# Tuning a nanobody against a RecA-dependent nuclease

The target is the recombination enhancement protein, a RecA-dependent nuclease.

Target sequence: MRRPTHNEYGIQLDRNGYAPSIMPIDGFKCYKCQQWKPTERHEIFFGSGSKYNGRRDKSKQYGLWVPLCADCHRNAPDAVHNCAATRLWLEQDGQRHAMAYYHWTVADFRSRFYKNYLDITED

Starting nanobody sequence: QVQLQESGGGLVQAGGSLRLSCAASGQTLSNYDVGWFRQAPGKEREFVALIRSRNGKTYYADSVQGRFTISRDNAETTVYLQMNSLKPEDTAVYYCAALRRDSGYEEGNLGYWGQGTQVTVSS

Here is the predicted structure of the unmutated complex.
């Protein structure tokens, strides 16, 4: 099956599967530490799963990514990849923005990302 | 794809001035936010200055505020960093980076980066 060129809302994806980010980002500013630094794209929702229907691919397709500097992404003890609390904070932030931007309920979010990261109920 | 080339580096005495240039091959930088970053040996690359494409607003690191000025030429093909009152601690390789505000990004680091130009400030 070929890589999709658009997401379900008709937004064009780049050659690596990314929609424009819906997060309040500034591409040269790290989303976590808020300092101007060289940054990398970080998919907010990632982990084990199907390559084509996994959290990472959907995070890209719905614009749920943020720029992070190397320290906040991978190197510091509190980096997203090194610290469960940091990862959860960003996942919760991402879910809130996704639900607001796309007008999703918790059920809508869970159907796409297979988990609810917020302490709110599904209706 | 954008290829950036820095120029204007060199050896200068403390208190002196240099002007760095950043140009893209065969195209303008008018739709790009452009930043200067620098890296001293053994240190991480740090932010120096940024000029926005949309409104031309500029930002500076505290360590260079009042001494450095980022600007675009009238044709918007080149971005400059005017460095005045140079100090030995300004010694570094200076990199320009460009990020298009309305398009996707390369996998890995965000934006396009030049290969750098050495600035050495002698005491």
């Amino acid at each position: 099956m070929r890589r999709p060129t658009h997401n379900e809302y008709g937004i064009q994806l780049d050659r690596n599967g990314y929609a424009p980010s819906i997060m309040p980002i500034d591409g040269f500013k790290c989303y976590k530490c808020q300092q101007w630094k060289p940054t990398e794209r970080h998919e907010i929702f990632f982990g084990s799963g199907s390559k084509y229907n996994g959290r990472r691919d959907k995070s890209k397709q719905y614009g749920l990514w943020v720029p992070l500097c190397a320290d906040c992404h991978r190197n510091a003890p509190d980096a997203v990849h090194n610290c469960a609390a940091t990862r959860l904070w960003l996942e919760q932030d991402g879910q809130r923005h996704a639900m607001a931007y796309y007008h999703w309920t918790v059920a809508d979010f869970r159907s796409r990302f297979y988990k609810n990261y917020l302490d709110i109920t599904e209706d | 794809q954008v290829q950036l080339q820095e120029s204007g580096g060199g050896l200068v005495q403390a208190g002196g001035s240099l002007r760095l240039s950043c140009a893209a091959s065969g195209q303008t930088l008018s739709n790009y936010d452009v930043g200067w970053f620098r890296q001293a040996p053994g240190k991480e690359r740090e932010f120096v200055a940024l000029i926005r494409s949309r409104n031309g607003k500029t930002y500076y690191a505290d360590s260079v505020q009042g001494r450095f000025t980022i600007s675009r030429d009238n044709a918007e093909t080149t971005v400059y960093l005017q460095m005045n009152s140079l100090k030995p601690e300004d010694t570094a390789v200076y990199y320009c980076a460009a990020l298009r505000r309305d398009s996707g990004y390369e996998e890995g680091n965000l934006g396009y980066w030049g290969q750098g130009t050495q600035v050495t400030v002698s005491s």

Residues are numbered sequentially along each chain, without an antibody numbering scheme. The target site is mostly loops, including D14 to P20, I25 to F28 and W36 to T39, alongside strand residues E40, R41, W65 and P67.

All structures and outcomes here are computed predictions of the interface, not measurements. Each round swaps binder residues in the template, the best design so far, and is judged against it.

## Round 1: R54D/L99D/E107F

Does R54D/L99D/E107F improve or worsen predicted binding?

Result: It improves it, and becomes the template.

In the binder's CDR3, D99 keeps leucine's contact with target F28 but loses G27, while F107 only grazes target N16. CDR2 position 54 has no lasting contact either way. These contacts don't explain the gain.

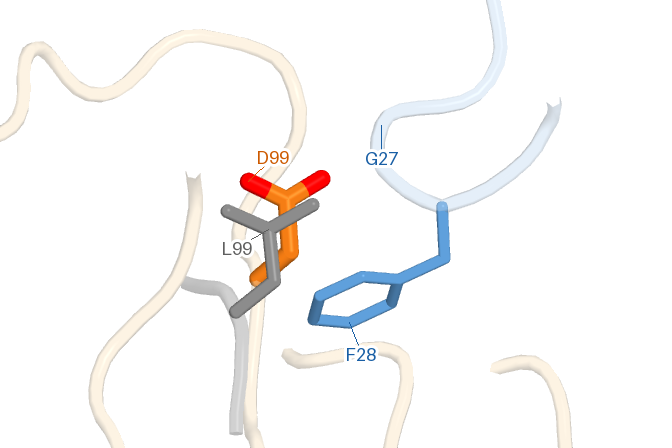
Binder L99D beside target G27 and F28, with the old side chain gray, the new one orange and target residues blue. Only one of the repeated predictions is pictured each time, with dashes for its possible hydrogen bonds; some don't hold up in repeat predictions, and the text doesn't count them.

## Round 2: D102E/L110M

Does D102E/L110M make a better or worse binder in the model?

Result: A far worse one.

The variant cannot be placed reliably. In the template, CDR3's D102 merely brushes target P20, whereas L110 nestles against G27, T39, R41 and P67 and shares a backbone hydrogen bond with T39. Losing that branched side chain is the likelier problem.

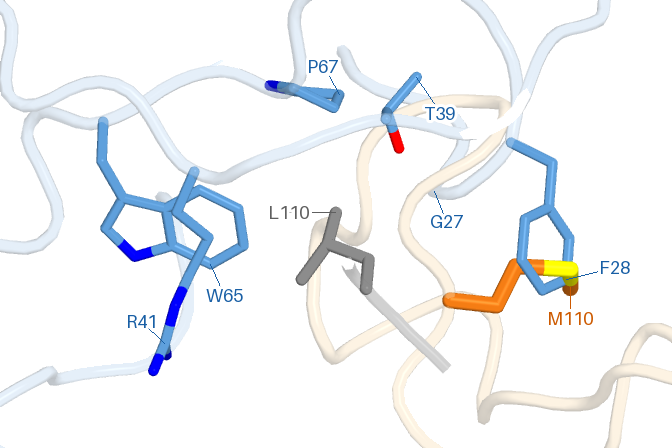
L110M laid onto the earlier design's pose, with target G27, F28, T39, R41, W65 and P67.

## Round 3: D102N/Y105D

With D102N/Y105D, does the binder hold on any differently?

Result: Yes, it is predicted to hold on better, and both swaps join the template.

Neutral N102 lightly touches target S21, I25 and W65 as well as P20. Position 105 gives up its hydrogen bond to the backbone partner at target R41, and binder E106 leaves R15, but binder G108 now pairs backbone to backbone with R41. The loop may simply sit better this way.

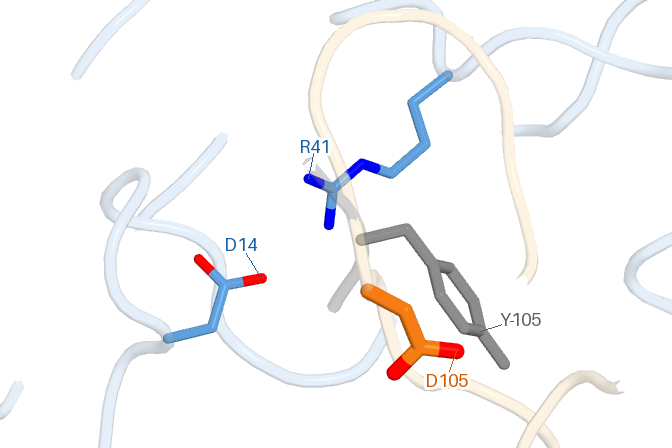
Y105D with target D14 and R41.

## Round 4: D99L/E106S

How does D99L/E106S alter the modelled interaction?

Result: It leaves it about the same, so the template stays.

L99 regains target G27 while binder L110 loses it. S106 trades faint contacts with target R15 and N16 for a backbone hydrogen bond with R41. Gains and losses may cancel.

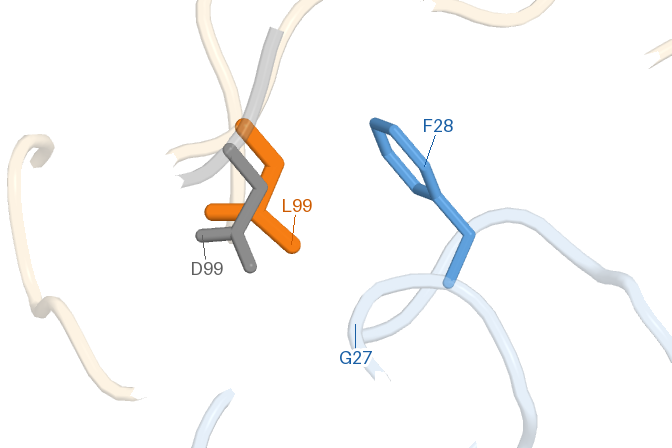
D99L with target G27 and F28.

## Round 5: Y59H/S103D/L110S

Is predicted binding enhanced by Y59H/S103D/L110S?

Result: No, it is greatly diminished.

CDR2's H59 still meets target W36, and CDR3 position 103 stays out of steady contact. S110 touches and hydrogen-bonds to target T39 but loses G27, R41 and W65. Serine is probably too small and polar for leucine's place, though the other swaps may contribute.

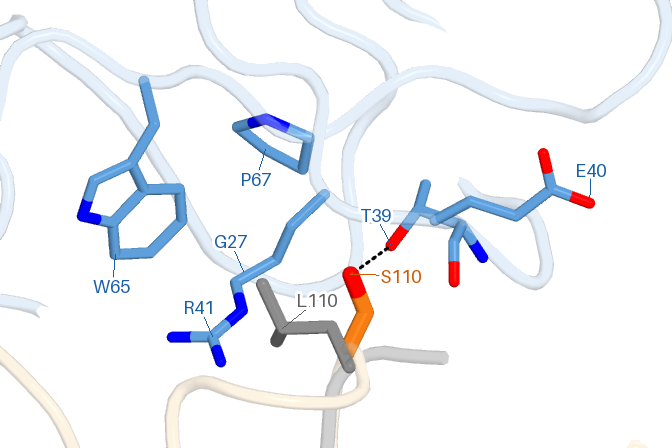
L110S with target G27, T39, E40, R41, W65 and P67.

## Round 6: Y59Q/L110G

Does Y59Q/L110G help or hurt predicted binding?

Result: It hurts badly.

No dependable placement emerges. Glutamine removes the ring that lies against target W36, and glycine removes the whole side chain that reaches G27, R41 and W65. Either loss could be responsible.

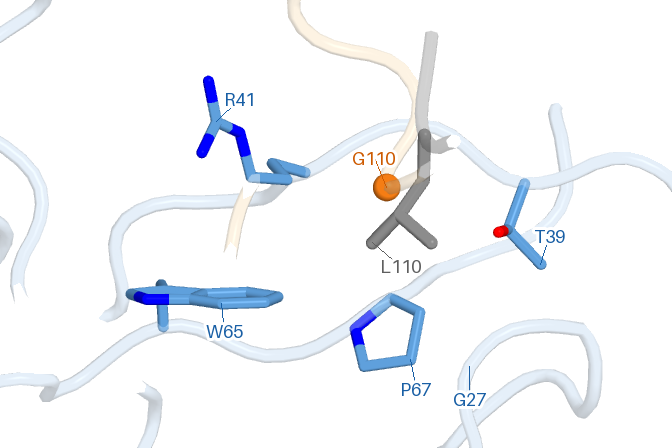
L110G with target G27, T39, R41, W65 and P67.

## Round 7: E106L/F107Y

Is the E106L/F107Y variant expected to be a better or worse binder?

Result: A worse one.

L106 makes a backbone hydrogen bond with target R41, and Y107 gains contact with R15, so the contacts don't explain the decline. More touching need not mean a better design.

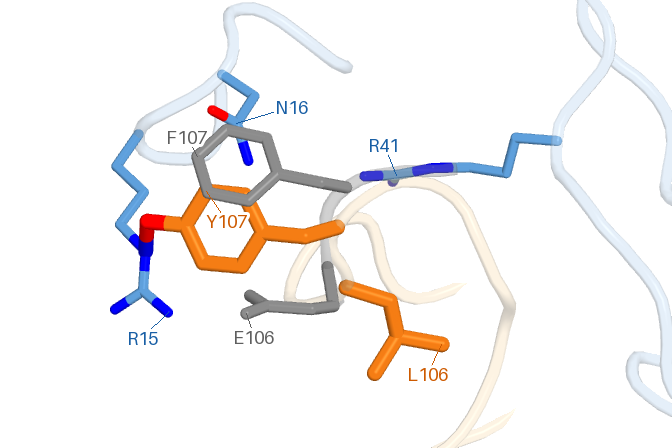
E106L/F107Y with target R15, N16 and R41.

## Round 8: R52G/N102R

Does R52G/N102R change the binder's predicted hold?

Result: Yes, it loses much of it.

Glycine erases the salt bridge from CDR2's R52 to target D26, while R102 only skims P20, S21 and I25. The missing charge is the natural suspect, particularly with the binder's acidic D33 near D26 in the starting design.

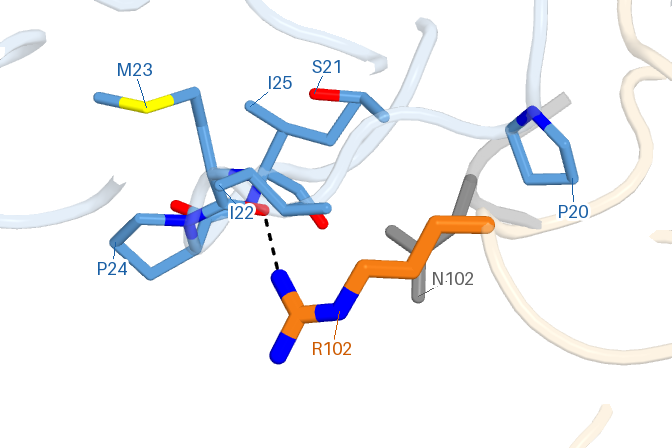
N102R with target P20, S21, I22, M23, P24 and I25.

## Round 9: D105M/G108L

What does D105M/G108L do to the computed interaction?

Result: It diminishes it sharply.

The binder shifts, bringing M105 and D33 against target F28. Position 108 loses its backbone bond with target R41, and L110 loses its own with T39. Glycine may permit a loop shape that leucine cannot adopt.

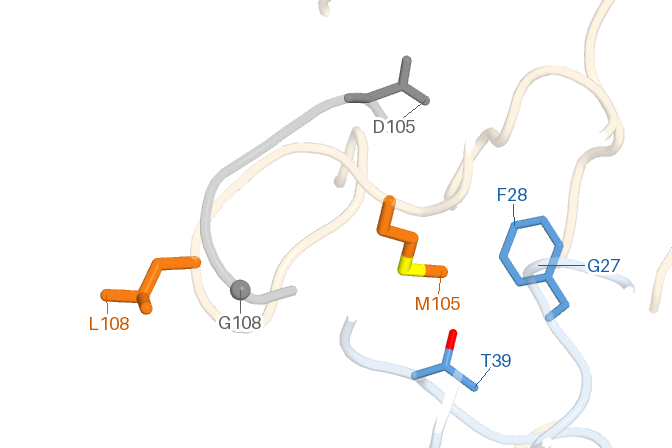
D105M/G108L with target G27, F28 and T39, the old binder laid onto the new pose.

## Round 10: N102V/E106Q

Does N102V/E106Q enhance modelled binding?

Result: No, it falls steeply.

V102 keeps just a light touch on target P20, and Q106 has no stable partner. Binder L110 picks up target E40, but the bond between G108 and target R41 disappears, suggesting that neighbouring residues help position this backbone.

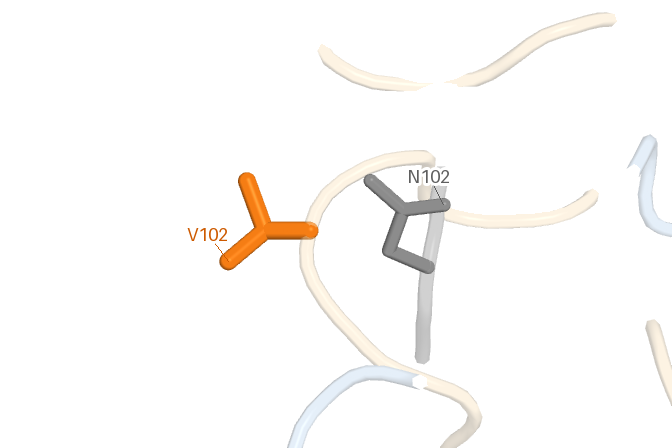
N102V, the old binder laid onto the new pose, with no target residue close enough to draw.

## Round 11: D99L/N102D/D105Y

Does D99L/N102D/D105Y improve or worsen predicted binding?

Result: It worsens it.

All three positions return to their starting residues. L99 regains target G27 as L110 loses it, D102 only grazes P20, and Y105 takes over from G108 in bonding to R41. This reverses round 3's rearrangement, supporting the N102/D105 pair without separating the two.

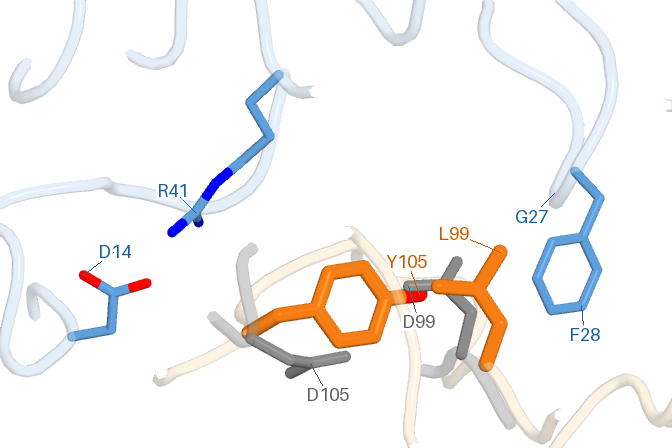
D105Y and D99L with target D14, G27, F28 and R41.

## Round 12: N102D/F107E

Does N102D/F107E give a better or worse binder in the model?

Result: A much worse one.

The complex is too uncertain to read. Template N102 touches the target only lightly and F107 has no steady partner, so lost contacts explain little. Adding negative charges to an already acidic CDR3 may unsettle it.

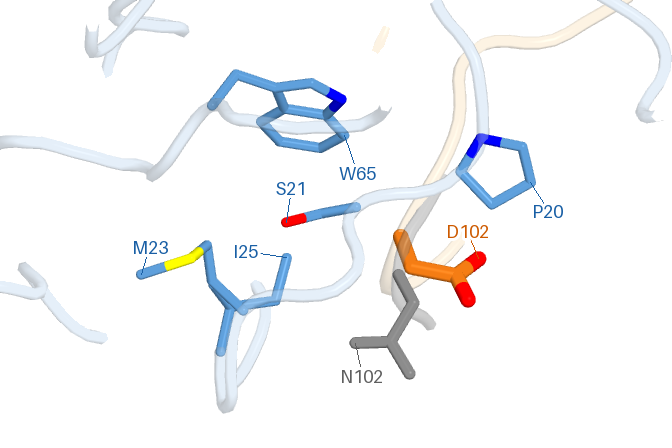
N102D with target P20, S21, M23, I25 and W65.

## Round 13: Y59S/D99N

With Y59S/D99N, is the binder expected to hold on differently?

Result: Yes, far less well.

S59 loses target W36. N99 gains a hydrogen bond to the backbone of target G27, but the binder moves, breaking the backbone bonds from G108 to R41 and L110 to T39. The tyrosine may help anchor the whole pose.

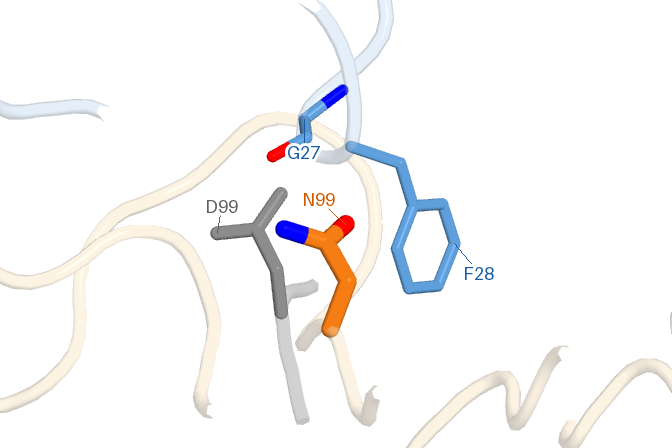
D99N with target G27 and F28.

## Round 14: R52K/D99Y

How does R52K/D99Y alter the predicted interaction?

Result: It enhances it, and this variant becomes the template.

K52 preserves the salt bridge with target D26. Y99 covers G27 as well as F28, a plausible fit for a flat aromatic ring. Binder N102 also settles against target D14 and Y18, hydrogen-bonding to Y18's backbone. Neither swap can claim the gain alone.

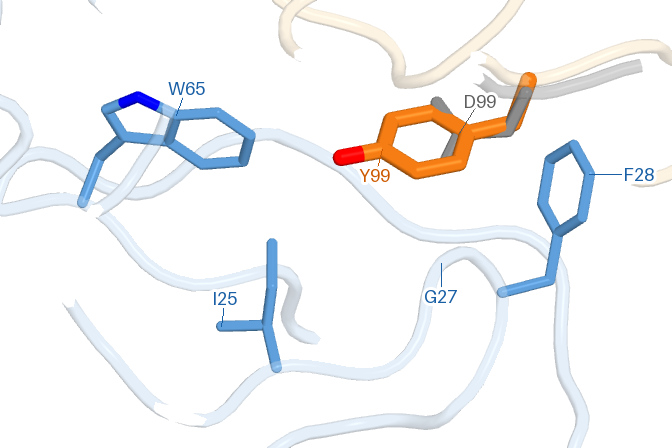
D99Y with target I25, G27, F28 and W65.

## Round 15: Y99L/G108A

Is computed binding enhanced by Y99L/G108A?

Result: No, it is diminished.

L99 still reaches target G27 and F28, but A108 loses the backbone bond with R41 and only brushes E40. Binder N102 also lets go of target D14 and Y18. Either the smaller residue at 99 or the added methyl at 108 could be reshaping the loop.

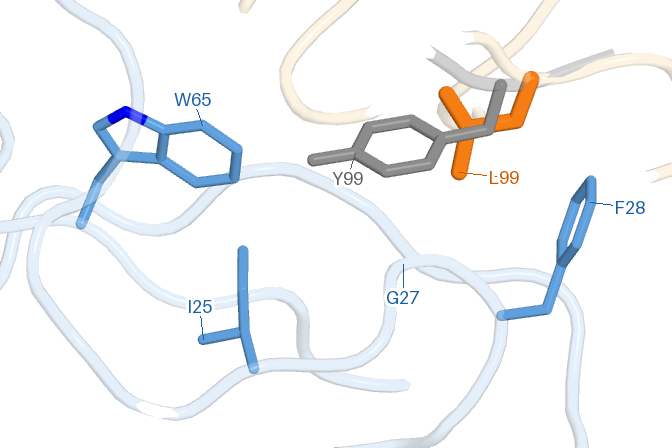
Y99L with target I25, G27, F28 and W65.

## Round 16: L50Y/Y59W

Does L50Y/Y59W help or hurt modelled binding?

Result: It hurts severely.

No trustworthy pose is found. In the template, CDR2's L50 rests against target F28 and W36, with Y59 also on W36. Enlarging both may overcrowd this patch.

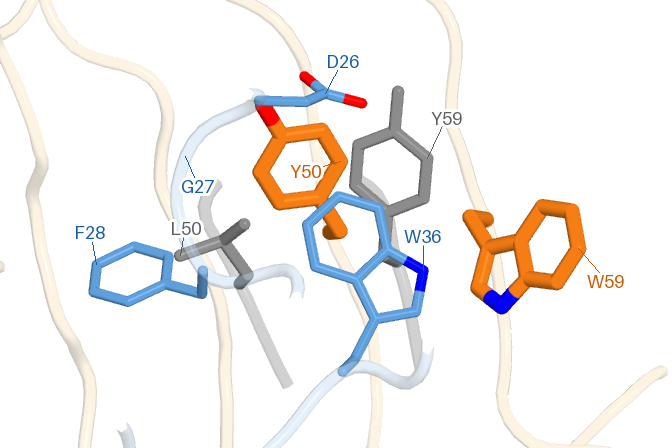
L50Y/Y59W with target D26, G27, F28 and W36.

## Round 17: K52R/Y59L

Is K52R/Y59L predicted to make a better or worse binder?

Result: A far worse one.

R52 keeps the salt bridge with target D26 and L59 still touches W36, yet the pose shifts. CDR3 finds new backbone bonds with target G27 and S21, while framework F37 and R45 lose target P38. Arginine served in earlier templates, which casts more suspicion on Y59L.

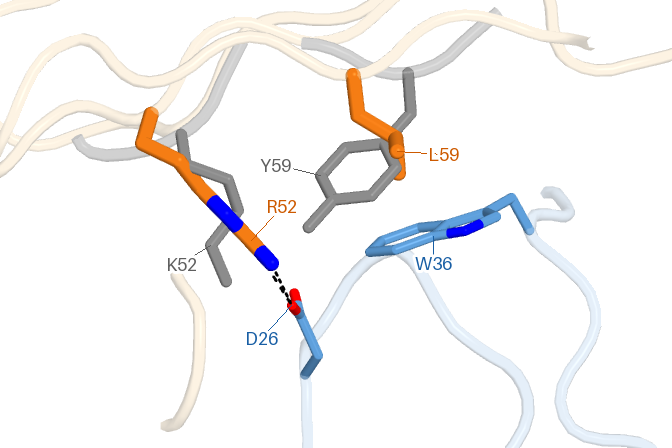
K52R/Y59L with target D26 and W36.

## The resulting design

The best design is round 14's, carrying R52K/R54D/L99Y/D102N/Y105D/E107F. It is predicted to bind far better than the start, with a confidently modelled interface.

Final sequence: QVQLQESGGGLVQAGGSLRLSCAASGQTLSNYDVGWFRQAPGKEREFVALIKSDNGKTYYADSVQGRFTISRDNAETTVYLQMNSLKPEDTAVYYCAAYRRNSGDEFGNLGYWGQGTQVTVSS

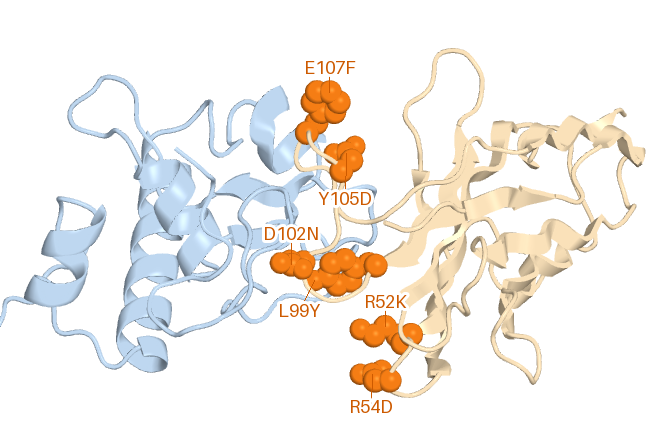
The whole final complex, target pale blue and binder pale orange, with side chains that differ from the start as orange spheres.

## What this target wants

Because swaps come in groups, these preferences are inferences. The predictions favor hydrophobic cover for target F28, W36 and P38, supplied by binder F37, F47, L50, Y59, A97, Y99 and W113. Position 99 tolerates several side chains, with tyrosine in the best design. Target D26 calls for a positive partner at binder position 52, either lysine or arginine.

In CDR3, the predictions favor glycine at 108 and leucine at 110, whose backbones pair with target R41 and T39. They also favor N102, whose neutral amide suits the loop around target Y18, in company with D105.

Avoid replacing binder Y59, N102, G108 or L110, since every variant that does so fares worse. Also avoid removing the charge at 52, enlarging 50 and 59 together, or accepting new contacts at the cost of the backbone bonds to target T39 and R41.